What does this site ask of a binder? The target is an HNH endonuclease from Bacteria, a member of a family of enzymes that cut nucleic acids. The patch to be covered is crowded with positive charge: R50, R51, K52 and K53 run in a row, with K43 close by. Beside them lies a greasier area that includes F11, L71 and W76. A binder has to answer the charge without wasting the oily surface, and the two jobs call for different side chains.

Target, HNH endonuclease: MSLDELKLGFFYSNGAYGRTWGVRQLADIAADAETGEMVFHFKGIAGTCRRKKGHCSPDEFARWARYQVTLVENDWKRVGGDAPAEPQAD

Starting binder, an antibody Fv with heavy chain (H:) and light chain (L:): VH: EVQLVQSGAEVKKPGESLNISCKASGYNFTKASIAWVRQLPGKGLEWMGIIDPSNSETRYSPSFQGQVTISADKSISTAYLQWRSLKASDSAVYYCARDNNHGISFDLWGRGTLVTVSS VL: QSVLTQPPSVSGAPGQRVTISCAGSSSNIGDNDLVYWYQQLPGTAPKLLIYGNDLRSSGVPDRFSGSKSGTSASLAITGLQAEDEADYYCQSEDDTEEFEDVFGTGTKVTVL

The two are predicted to dock like this:
Amino acid sequence: MSLDELKLGFFYSNGAYGRTWGVRQLADIAADAETGEMVFHFKGIAGTCRRKKGHCSPDEFARWARYQVTLVENDWKRVGGDAPAEPQAD
Amino acid sequence: EVQLVQSGAEVKKPGESLNISCKASGYNFTKASIAWVRQLPGKGLEWMGIIDPSNSETRYSPSFQGQVTISADKSISTAYLQWRSLKASDSAVYYCARDNNHGISFDLWGRGTLVTVSS
Amino acid sequence: QSVLTQPPSVSGAPGQRVTISCAGSSSNIGDNDLVYWYQQLPGTAPKLLIYGNDLRSSGVPDRFSGSKSGTSASLAITGLQAEDEADYYCQSEDDTEEFEDVFGTGTKVTVL
């Protein structure tokens, strides 16, 4: 995704299939104490990243994120698209 | 059918060891974490800790760190809660619960294992 | 350490509405936190009712509803029935480094 599509508190999926599929929430945007560079802090919400915190550069997050998602009726659905079958952990 | 089957009730004395089990069936055991939850008699639910069976990564509530061991054997789809030395204050019902990896949290629970520790 | 505070009991007559509060803090019921609700019938294991603040689990009737506002959450039961007499727990994930689960203190619902 592009950086201007990434918003604090929102959920994003990498759109992968199987074991690499995940959902992250962008939890905080901060400056690195040593370098002053912008850092994205995130929570793993679904998939193999669930219950894991992480941080990365904005560009790294944007490369990982395929599209914005929201949780609806036991499923993560793409925001602003027709809701095709999304990858799910079965 | 999708279920968590827990080992039977235990009657123990203080100082004895114990290993209780939680066997998963009907789903891929390595795709969801298993939490252990204590319920003291007449009290509420207490989160003890959680294990990711895919890599054996475990996390404990600070109140239970060093008091119990959580483990899993993915070859038989089973999680364990273990004590080296039981105390009378460990008398409770112990639940295992599946943490659904879609962020739905504890969508599947075992029936509980009653542990009675008396001198 | 973190505690989600619920009233010890609430009661209502059949057909009435009851609500159960769940009071937390910004670290466990903040803007970015999801709240879950469980029903525990007497002598049984807990059962998931509500996930993601306001979404009903499979098979849960629409008379159960969840909401979140500020650092608090609420479970409402409308059309109260005798089988709703149970203990109810809220749950969230504390925003600590390791994500600890935090259960509420529990609320006994009595049907009069």
């Amino acid at each position: 995704m592009s950086l201007d599509e990434l918003k604090l508190g929102f959920f994003y999926s990498n759109g992968a299939y199987g074991r690499t599929w995940g959902v992250r929430q962008l939890a905080d945007i901060a400056a690195d104490a040593e370098t002053g560079e912008m850092v994205f802090h995130f929570k793993g919400i679904a998939g193999t990243c669930r219950r894991k915190k992480g941080h990365c550069s904005p560009d790294e997050f944007a490369r990982w994120a395929r599209y914005q998602v929201t949780l609806v009726e036991n499923d993560w659905k793409r925001v602003g698209g027709d809701a095709p079958a999304e990858p799910q952990a079965d | 059918e999708v279920q968590l089957v827990q080992s039977g009730a235990e009657v123990k004395k203080p100082g004895e060891s114990l290993n209780i089990s939680c066997k998963a069936s009907g789903y891929n055991f390595t795709k969801a974490s298993i939490a252990w939850v204590r319920q003291l008699p007449g009290k509420g639910l207490e989160w003890m800790g959680i294990i990711d069976p895919s890599n054996s990564e475990t996390r404990y509530s600070p109140s239970f760190q060093g008091q119990v061991t959580i483990s899993a054997d993915k070859s038989i789809s089973t999680a364990y809660l273990q004590w080296r030395s039981l105390k009378a204050s460990d008398s409770a019902v112990y639940y295992c619960a599946r943490d659904n990896n879609h962020g739905i949290s504890f969508d599947l629970w075992g029936r509980g294992t009653l542990v009675t520790v008396s001198s | 350490q973190s505690v989600l505070t619920q009233p010890p009991s609430v009661s209502g007559a059949p057909g009435q509405r009851v609500t159960i509060s769940c009071a937390g803090s910004s670290s466990n019921i903040g803007d970015n936190d999801l709240v879950y609700w469980y029903q525990q019938l007497p002598g049984t294991a807990p059962k998931l009712l509500i996930y993601g603040n306001d979404l009903r689990s499979s098979g849960v009737p629409d008379r159960f509803s969840g909401s979140k506002s500020g650092t608090s959450a609420s479970l409402a039961i409308t059309g109260l029935q005798a089988e709703d007499e149970a203990d109810y727990y809220c749950q969230s994930e504390d925003d600590t480094e390791e994500f600890e689960d935090v259960f509420g203190t529990g609320t006994k619902v009595t049907v009069l």

Residues are numbered sequentially along each chain. Binder residues carry the prefix H: or L:, and target residues carry none. Structures and outcomes alike are computed: a model's score for the interface, not a laboratory assay, decides how each variant fares. "The parent" is the best design so far, beginning with the starting binder.

What happens with H:N100V + L:D101F? H:N100, in CDR-H3, only grazes R50. L:D101, in CDR-L3, forms a salt bridge with R51.

Result: The variant scores far below the parent, which stays. The model settles on no reliable placement, so there are no new contacts to read. Phenylalanine cannot replace aspartate's charge pairing with R51, which may contribute, but the two replacements are not separated.

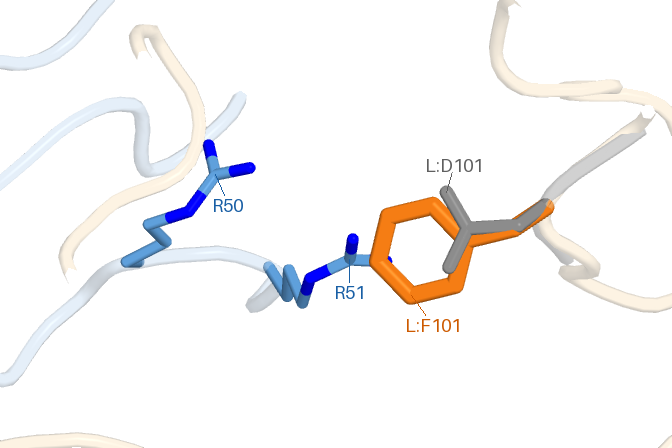
Close-up of L:D101F laid onto the earlier design's pose, with the old side chain gray, the new one orange and target residues R50 and R51 blue. Here and below, any dashes link polar atoms that lie close in one sampled model; only those that persist from model to model count as bonds in the text.

And H:D99E + H:N101E? Both sit in CDR-H3. H:D99 makes salt bridges with R50 and R51, while the backbone of H:N101 hydrogen-bonds with the backbone of G47.

Result: Computed binding is essentially unchanged, and the parent stays. H:E99 keeps both salt bridges. H:E101 has only light contact around W21, A46, G47 and Q88, and H:H102 moves from W21 to D75. The level score probably reflects the negative charge preserved at position 99.

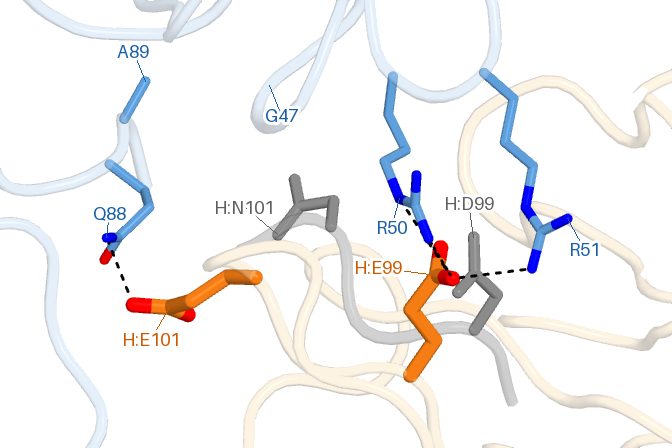
Close-up of H:N101E and H:D99E, with target residues G47, R50, R51, Q88 and A89.

Does H:D99P + H:N100D suit the loop? The first replacement removes the aspartate that pairs with R50 and R51; the second puts an acid at the neighboring position, where asparagine only brushes R50.

Result: The calculation strongly disfavors the variant, and the parent stays. No dependable pose emerges. An acid at 100 evidently does not make up for the change at 99, perhaps because proline is both uncharged and rigid.

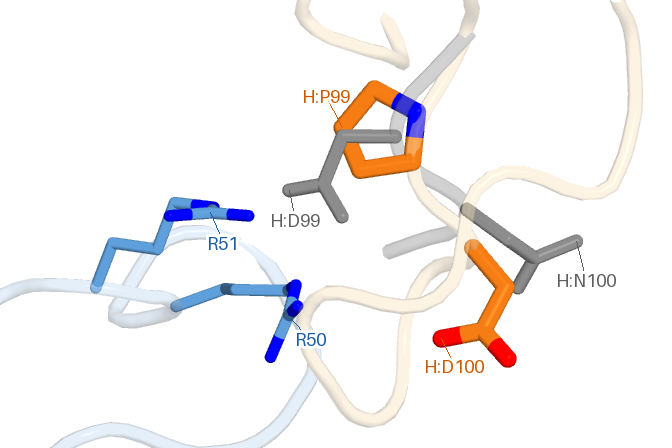
Close-up of H:D99P and H:N100D laid onto the earlier design's pose, with target residues R50 and R51.

What of H:N100G + H:N101Y? In the parent, H:N100 has slight contact with R50, and H:N101 contributes its backbone hydrogen bond with G47.

Result: This variant is predicted to destabilize the complex by a large margin, so the parent stays. The model is unsure where the binder sits, and the contacts cannot explain the drop. Glycine's added flexibility and tyrosine's bulk are both possible causes.

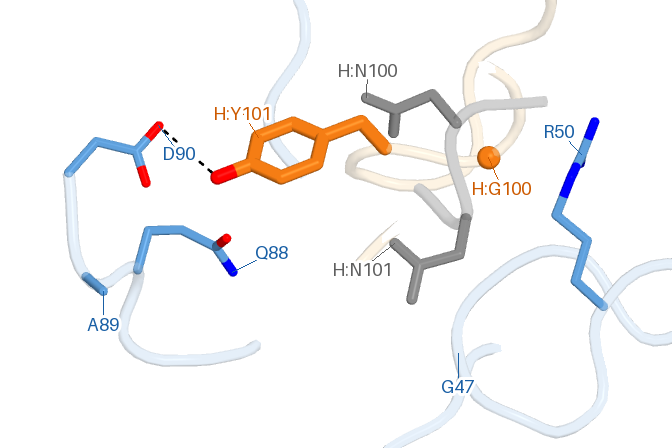
Close-up of H:N101Y and H:N100G, with target residues G47, R50, Q88, A89 and D90.

How does H:D99I + L:E97Y fare? H:D99 still holds R50 and R51 by charge. L:E97, in CDR-L3, has a marginal contact with K53.

Result: Computed binding goes down sharply, and the parent stays. Again the predicted placement is too uncertain to interpret. Both replacements remove a negative charge facing a basic surface, which is a plausible reason, though neither is tested alone.

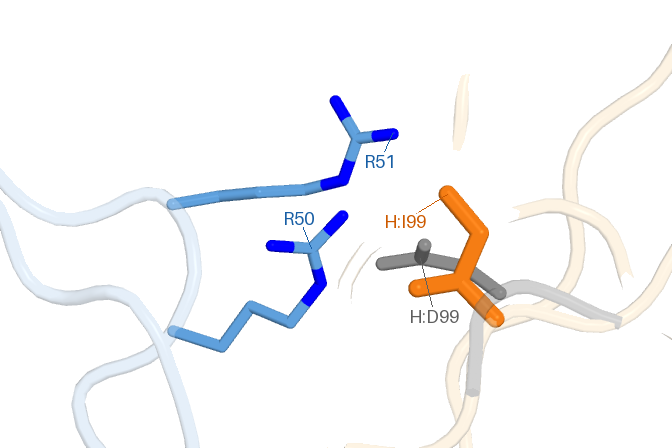
Close-up of H:D99I laid onto the earlier design's pose, with target residues R50 and R51.

Next comes H:S33W + H:H102I. H:S33, in CDR-H1, makes no lasting contact with the target. H:H102, in CDR-H3, rests against W21, and its backbone hydrogen-bonds to W76. Is the exchange worthwhile?

Result: The variant scores above the parent and replaces it, carrying both replacements forward. H:W33 lies against R51, and its side chain hydrogen-bonds to the backbone of R50. H:I102 trades W21 for N74 but keeps the backbone bond to W76, and H:S105 gains a hydrogen bond to R50. A likely reason is that a large aromatic now fills a position that was idle, although the pair is scored together.

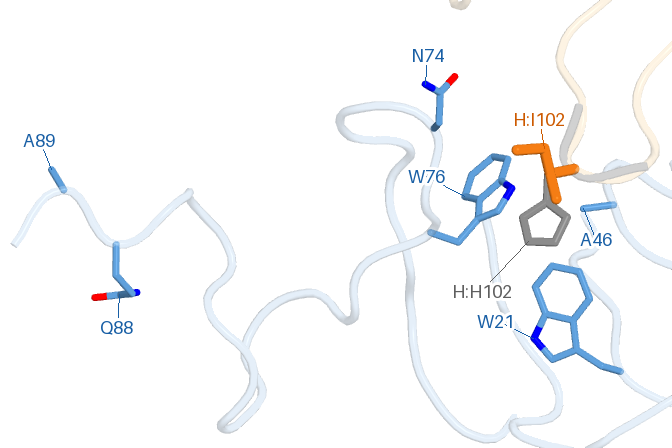
Close-up of H:H102I, with target residues W21, A46, N74, W76, Q88 and A89.

Can H:N101E return in new company, as H:N101E + L:N32Y? H:N101 still offers its backbone bond with G47. L:N32, in CDR-L1, lies against Q25, hydrogen-bonds through its backbone to Q25 and K43, and reaches the backbone of A27 with its side chain.

Result: The variant is predicted to stabilize the complex and becomes the parent, with both replacements retained. H:E101 keeps the backbone bond with G47. L:Y32 gives up several polar contacts but covers L8 and G9 and keeps its backbone bond to Q25. Tyrosine's larger surface may help; the pairing leaves its share unknown.

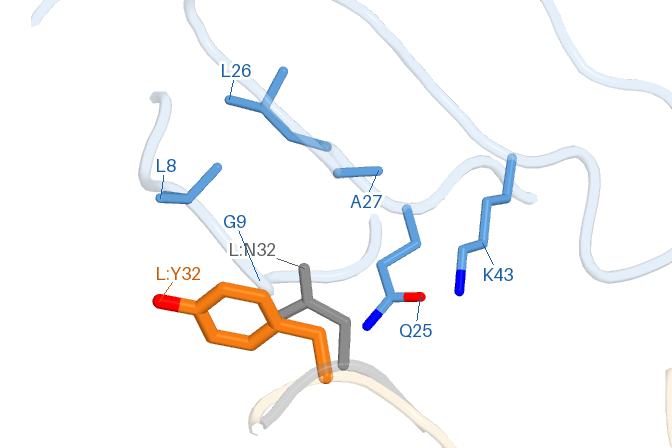
Close-up of L:N32Y, with target residues L8, G9, Q25, L26, A27 and K43.

Would H:W33R + H:I104Q improve on this parent? H:W33 contacts R51 and hydrogen-bonds to the backbone of R50, while H:I104, in CDR-H3, sits against N74.

Result: It scores below the parent, which stays. H:R33 keeps the earlier contacts but sets a positive charge near R51 and K52. H:Q104 swaps its packing for a hydrogen bond to N74. Hydrogen bonds from H:R59 and H:S105 also disappear. Like-charge repulsion at position 33 is a reasonable suspect.

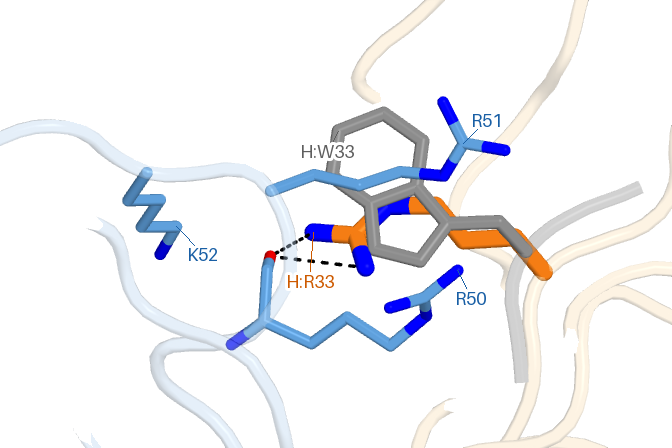
Close-up of H:W33R, with target residues R50, R51 and K52.

What does L:Y51D + L:F99P do? L:Y51, a framework residue, covers L71 and N74 and hydrogen-bonds to the backbone of N74. L:F99, in CDR-L3, spreads over K43, R51, K52 and K53, with a backbone hydrogen bond to R51.

Result: Computed binding falls a long way, and the parent stays. L:D51 leaves only faint contact with L71 and N74, and L:P99 only faint contact with K53. The loss of two broad aromatic surfaces probably matters, but their shares cannot be divided.

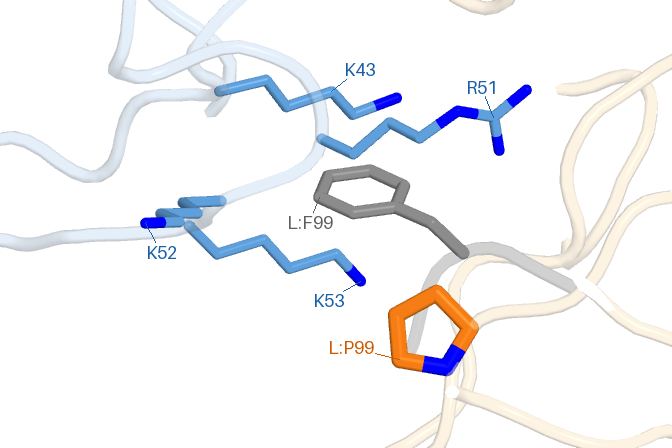
Close-up of L:F99P, with target residues K43, R51, K52 and K53.

Could an aromatic serve at position 99 of the heavy chain, in H:D99Y + L:Y36L? H:D99 pairs with R50 and R51 and also lies against R51. L:Y36, in CDR-L1, has a slight contact with R50.

Result: The calculation disfavors the variant heavily, and the parent stays. No trustworthy pose is produced. Tyrosine can contact arginine but carries no negative charge to pair with it, which fits the drop without proving its cause.

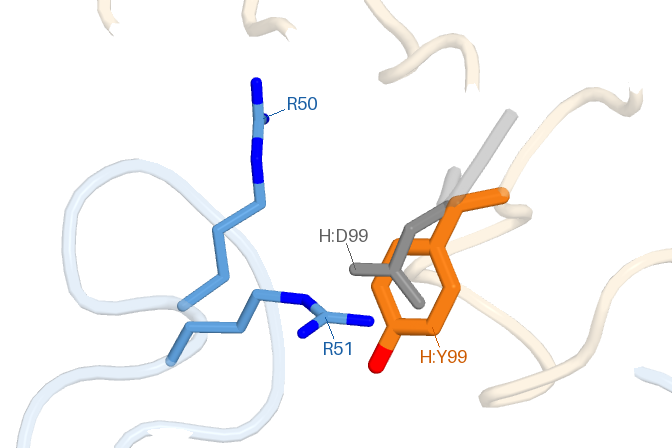
Close-up of H:D99Y, with target residues R50 and R51.

How much depends on L:L55P + L:D101S? L:L55, in CDR-L2, sits against L71; L:D101 holds its salt bridge with R51.

Result: The variant is predicted to destabilize the complex, though less drastically than the one before, and the parent stays. L:P55 scarcely reaches L71, and L:S101 hydrogen-bonds to R51 instead of pairing by charge. H:I104 also leaves N74. Weaker charge pairing and less oily contact may both count.

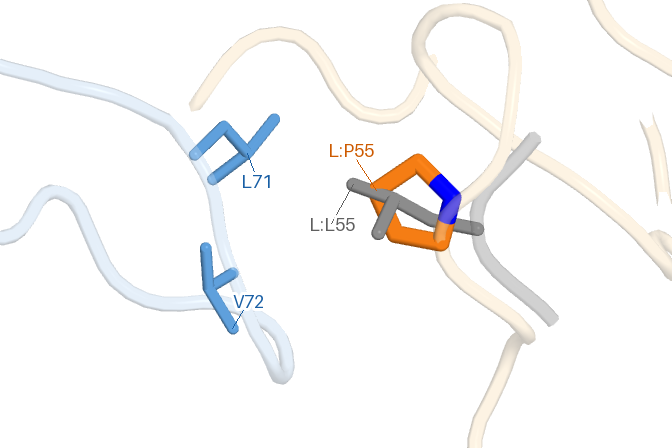
Close-up of L:L55P, with target residues L71 and V72.

Is oily contact enough in H:D99M + L:D95L? H:D99 has its salt bridges with both arginines. L:D95, in CDR-L3, has one with K43 plus a backbone hydrogen bond to K53.

Result: It lands far below the parent, which stays. Here the model does place the binder: H:M99 lies on R50 and R51, and L:L95 lies on K43 while keeping the backbone bond to K53. Contact survives but the salt bridges do not, so lost charge pairing is the likeliest reason.

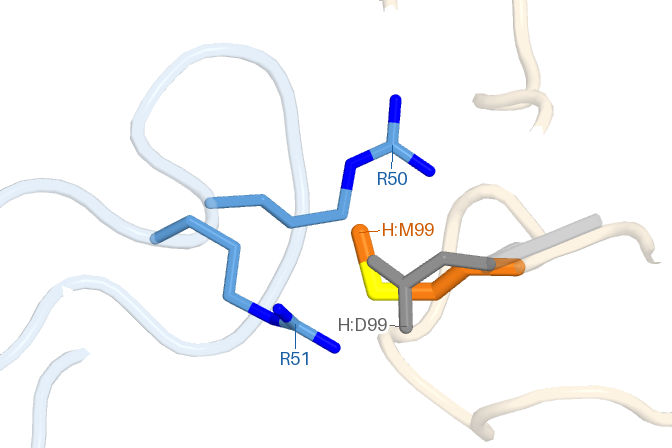
Close-up of H:D99M, with target residues R50 and R51.

What if the reach is shortened, as in H:R59N + L:L34V? H:R59, in CDR-H2, lies along R51 and hydrogen-bonds to its backbone, despite the like charge. L:L34, in CDR-L1, just meets F11.

Result: Computed binding goes down, and the parent stays. Neither H:N59 nor L:V34 keeps a steady contact with the target. Both new side chains are smaller, which probably explains the lost reach.

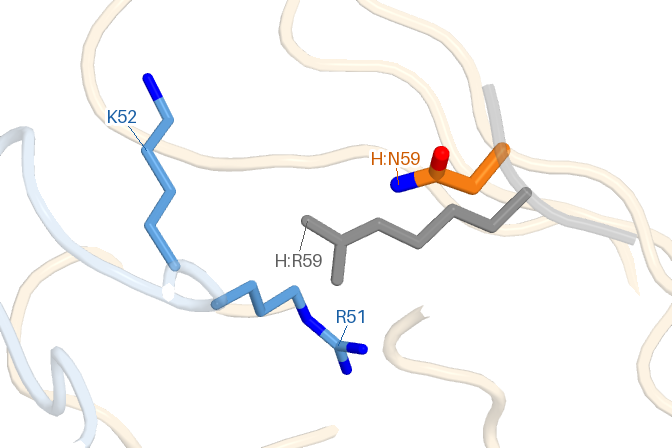
Close-up of H:R59N, with target residues R51 and K52.

Are aromatics interchangeable here? In H:W33Y + L:Y51W, H:W33 contacts R50 and R51, and L:Y51 contacts L71 and N74, including the hydrogen bond to the backbone of N74.

Result: The variant scores far below the parent, which stays. H:Y33 keeps the contacts of tryptophan. L:W51 still covers L71 and N74 and adds E73, but loses the hydrogen bond. H:R59 loses one too, and L:F99 leaves K43. These changes point downward without fully explaining so large a fall.

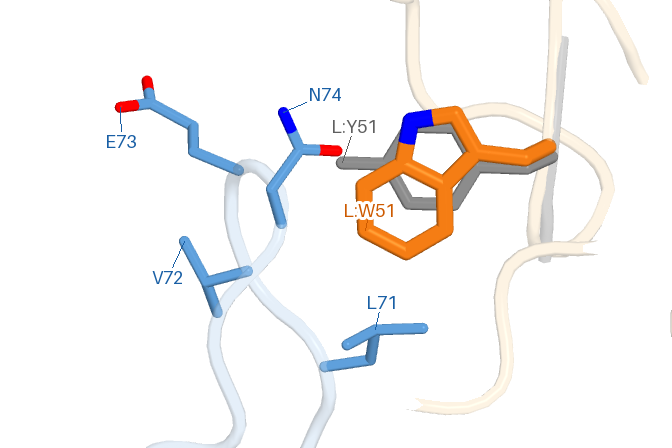
Close-up of L:Y51W, with target residues L71, V72, E73 and N74.

What does L:Y32E + L:L34F bring? L:Y32 covers L8 and G9, with a backbone bond to Q25, and L:L34 has only its small contact with F11.

Result: The score is about level, and the parent stays. L:E32 keeps the backbone bond but loses the packing. L:F34 settles among F11, L71 and W76, and L:L55 reaches V72. Perhaps gain at one position offsets loss at the other.

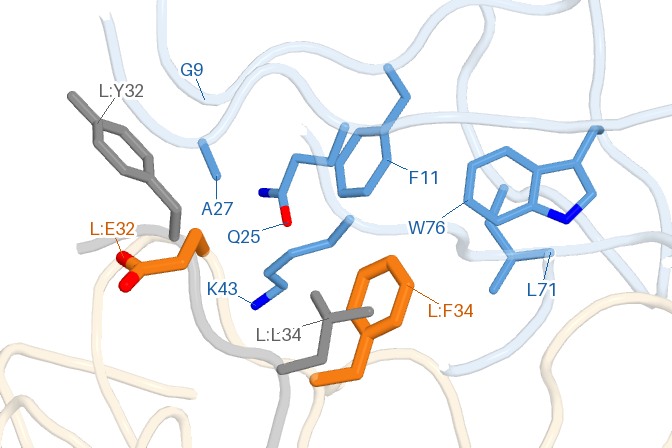
Close-up of L:Y32E and L:L34F, with target residues G9, F11, Q25, A27, K43, L71 and W76.

And H:G103T + L:L34F, with L:Y32 left in place? H:G103, in CDR-H3, lightly meets I45, A46 and R50; L:L34 again starts with little more than F11.

Result: The variant is favored by the calculation and becomes the parent with both replacements. L:F34 again nestles against F11, L71 and W76, while H:T103 makes only light contact with L71 and N74. H:W33 gains R50, H:E101 gains G47, and H:I104 moves from N74 to I45, though H:S105 loses its bond to R50. The new aromatic contact is a likely contributor, but H:G103T is never scored apart from it.

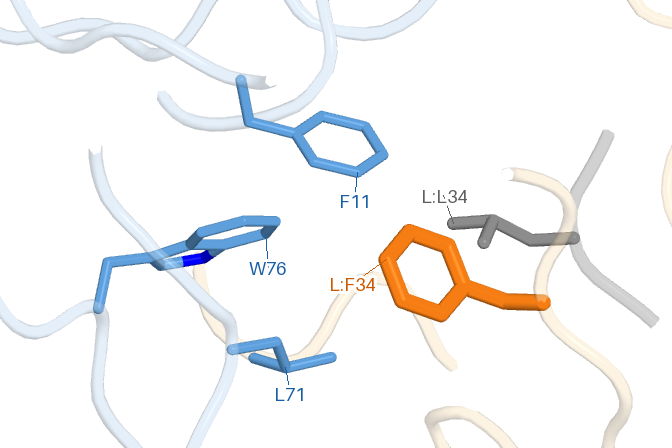
Close-up of L:L34F, with target residues F11, L71 and W76.

Which design is best overall? It is this last parent, carrying H:S33W, H:N101E, H:H102I, H:G103T, L:N32Y and L:L34F, and it scores far above the starting binder.

Final binder, heavy and light chains: VH: EVQLVQSGAEVKKPGESLNISCKASGYNFTKAWIAWVRQLPGKGLEWMGIIDPSNSETRYSPSFQGQVTISADKSISTAYLQWRSLKASDSAVYYCARDNEITISFDLWGRGTLVTVSS VL: QSVLTQPPSVSGAPGQRVTISCAGSSSNIGDYDFVYWYQQLPGTAPKLLIYGNDLRSSGVPDRFSGSKSGTSASLAITGLQAEDEADYYCQSEDDTEEFEDVFGTGTKVTVL

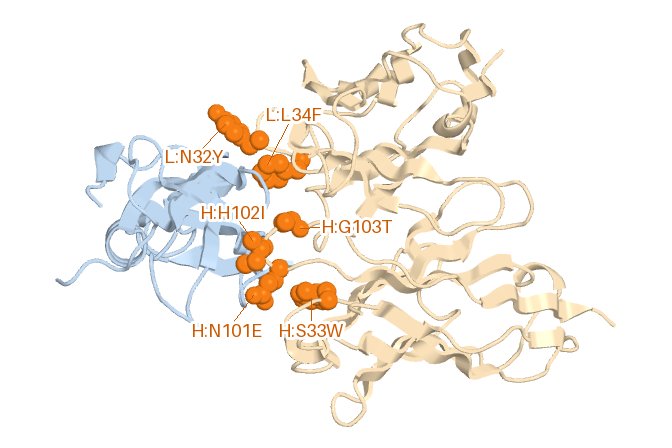
The whole final complex, with the target pale blue, the binder pale orange and the side chains that differ from the start shown as orange spheres.

What, then, does this target want from a binder? Above all, the predictions favor acids facing its basic row. H:D99 pairs with R50 and R51; glutamate there holds level, while proline, isoleucine, tyrosine and methionine all come with large drops, always alongside a second replacement. L:D101, L:D95 and L:E93 extend the same charge pairing, and variants that alter either of the first two score lower.

Aromatic surface comes next. H:W33 suits R50 and R51, where arginine and tyrosine both appear in lower-scoring pairs. L:F99 spans the basic residues, and L:Y51 combines contact with L71 and a hydrogen bond to N74. At the oily end, L:F34 fits F11, L71 and W76, supported by L:L55 and H:I104. L:Y32 adds contact near G9 and F10.

H:R59 shows that a positive residue can be useful when it reaches the target's backbone, but adding another at position 33 looks unwise. So does trading the acids for oily side chains, shrinking the aromatics, or altering H:N100, whose three replacements all sit in variants that fall steeply. Because every variant here changes two residues, these are preferences of the calculation, best tested next by single replacements.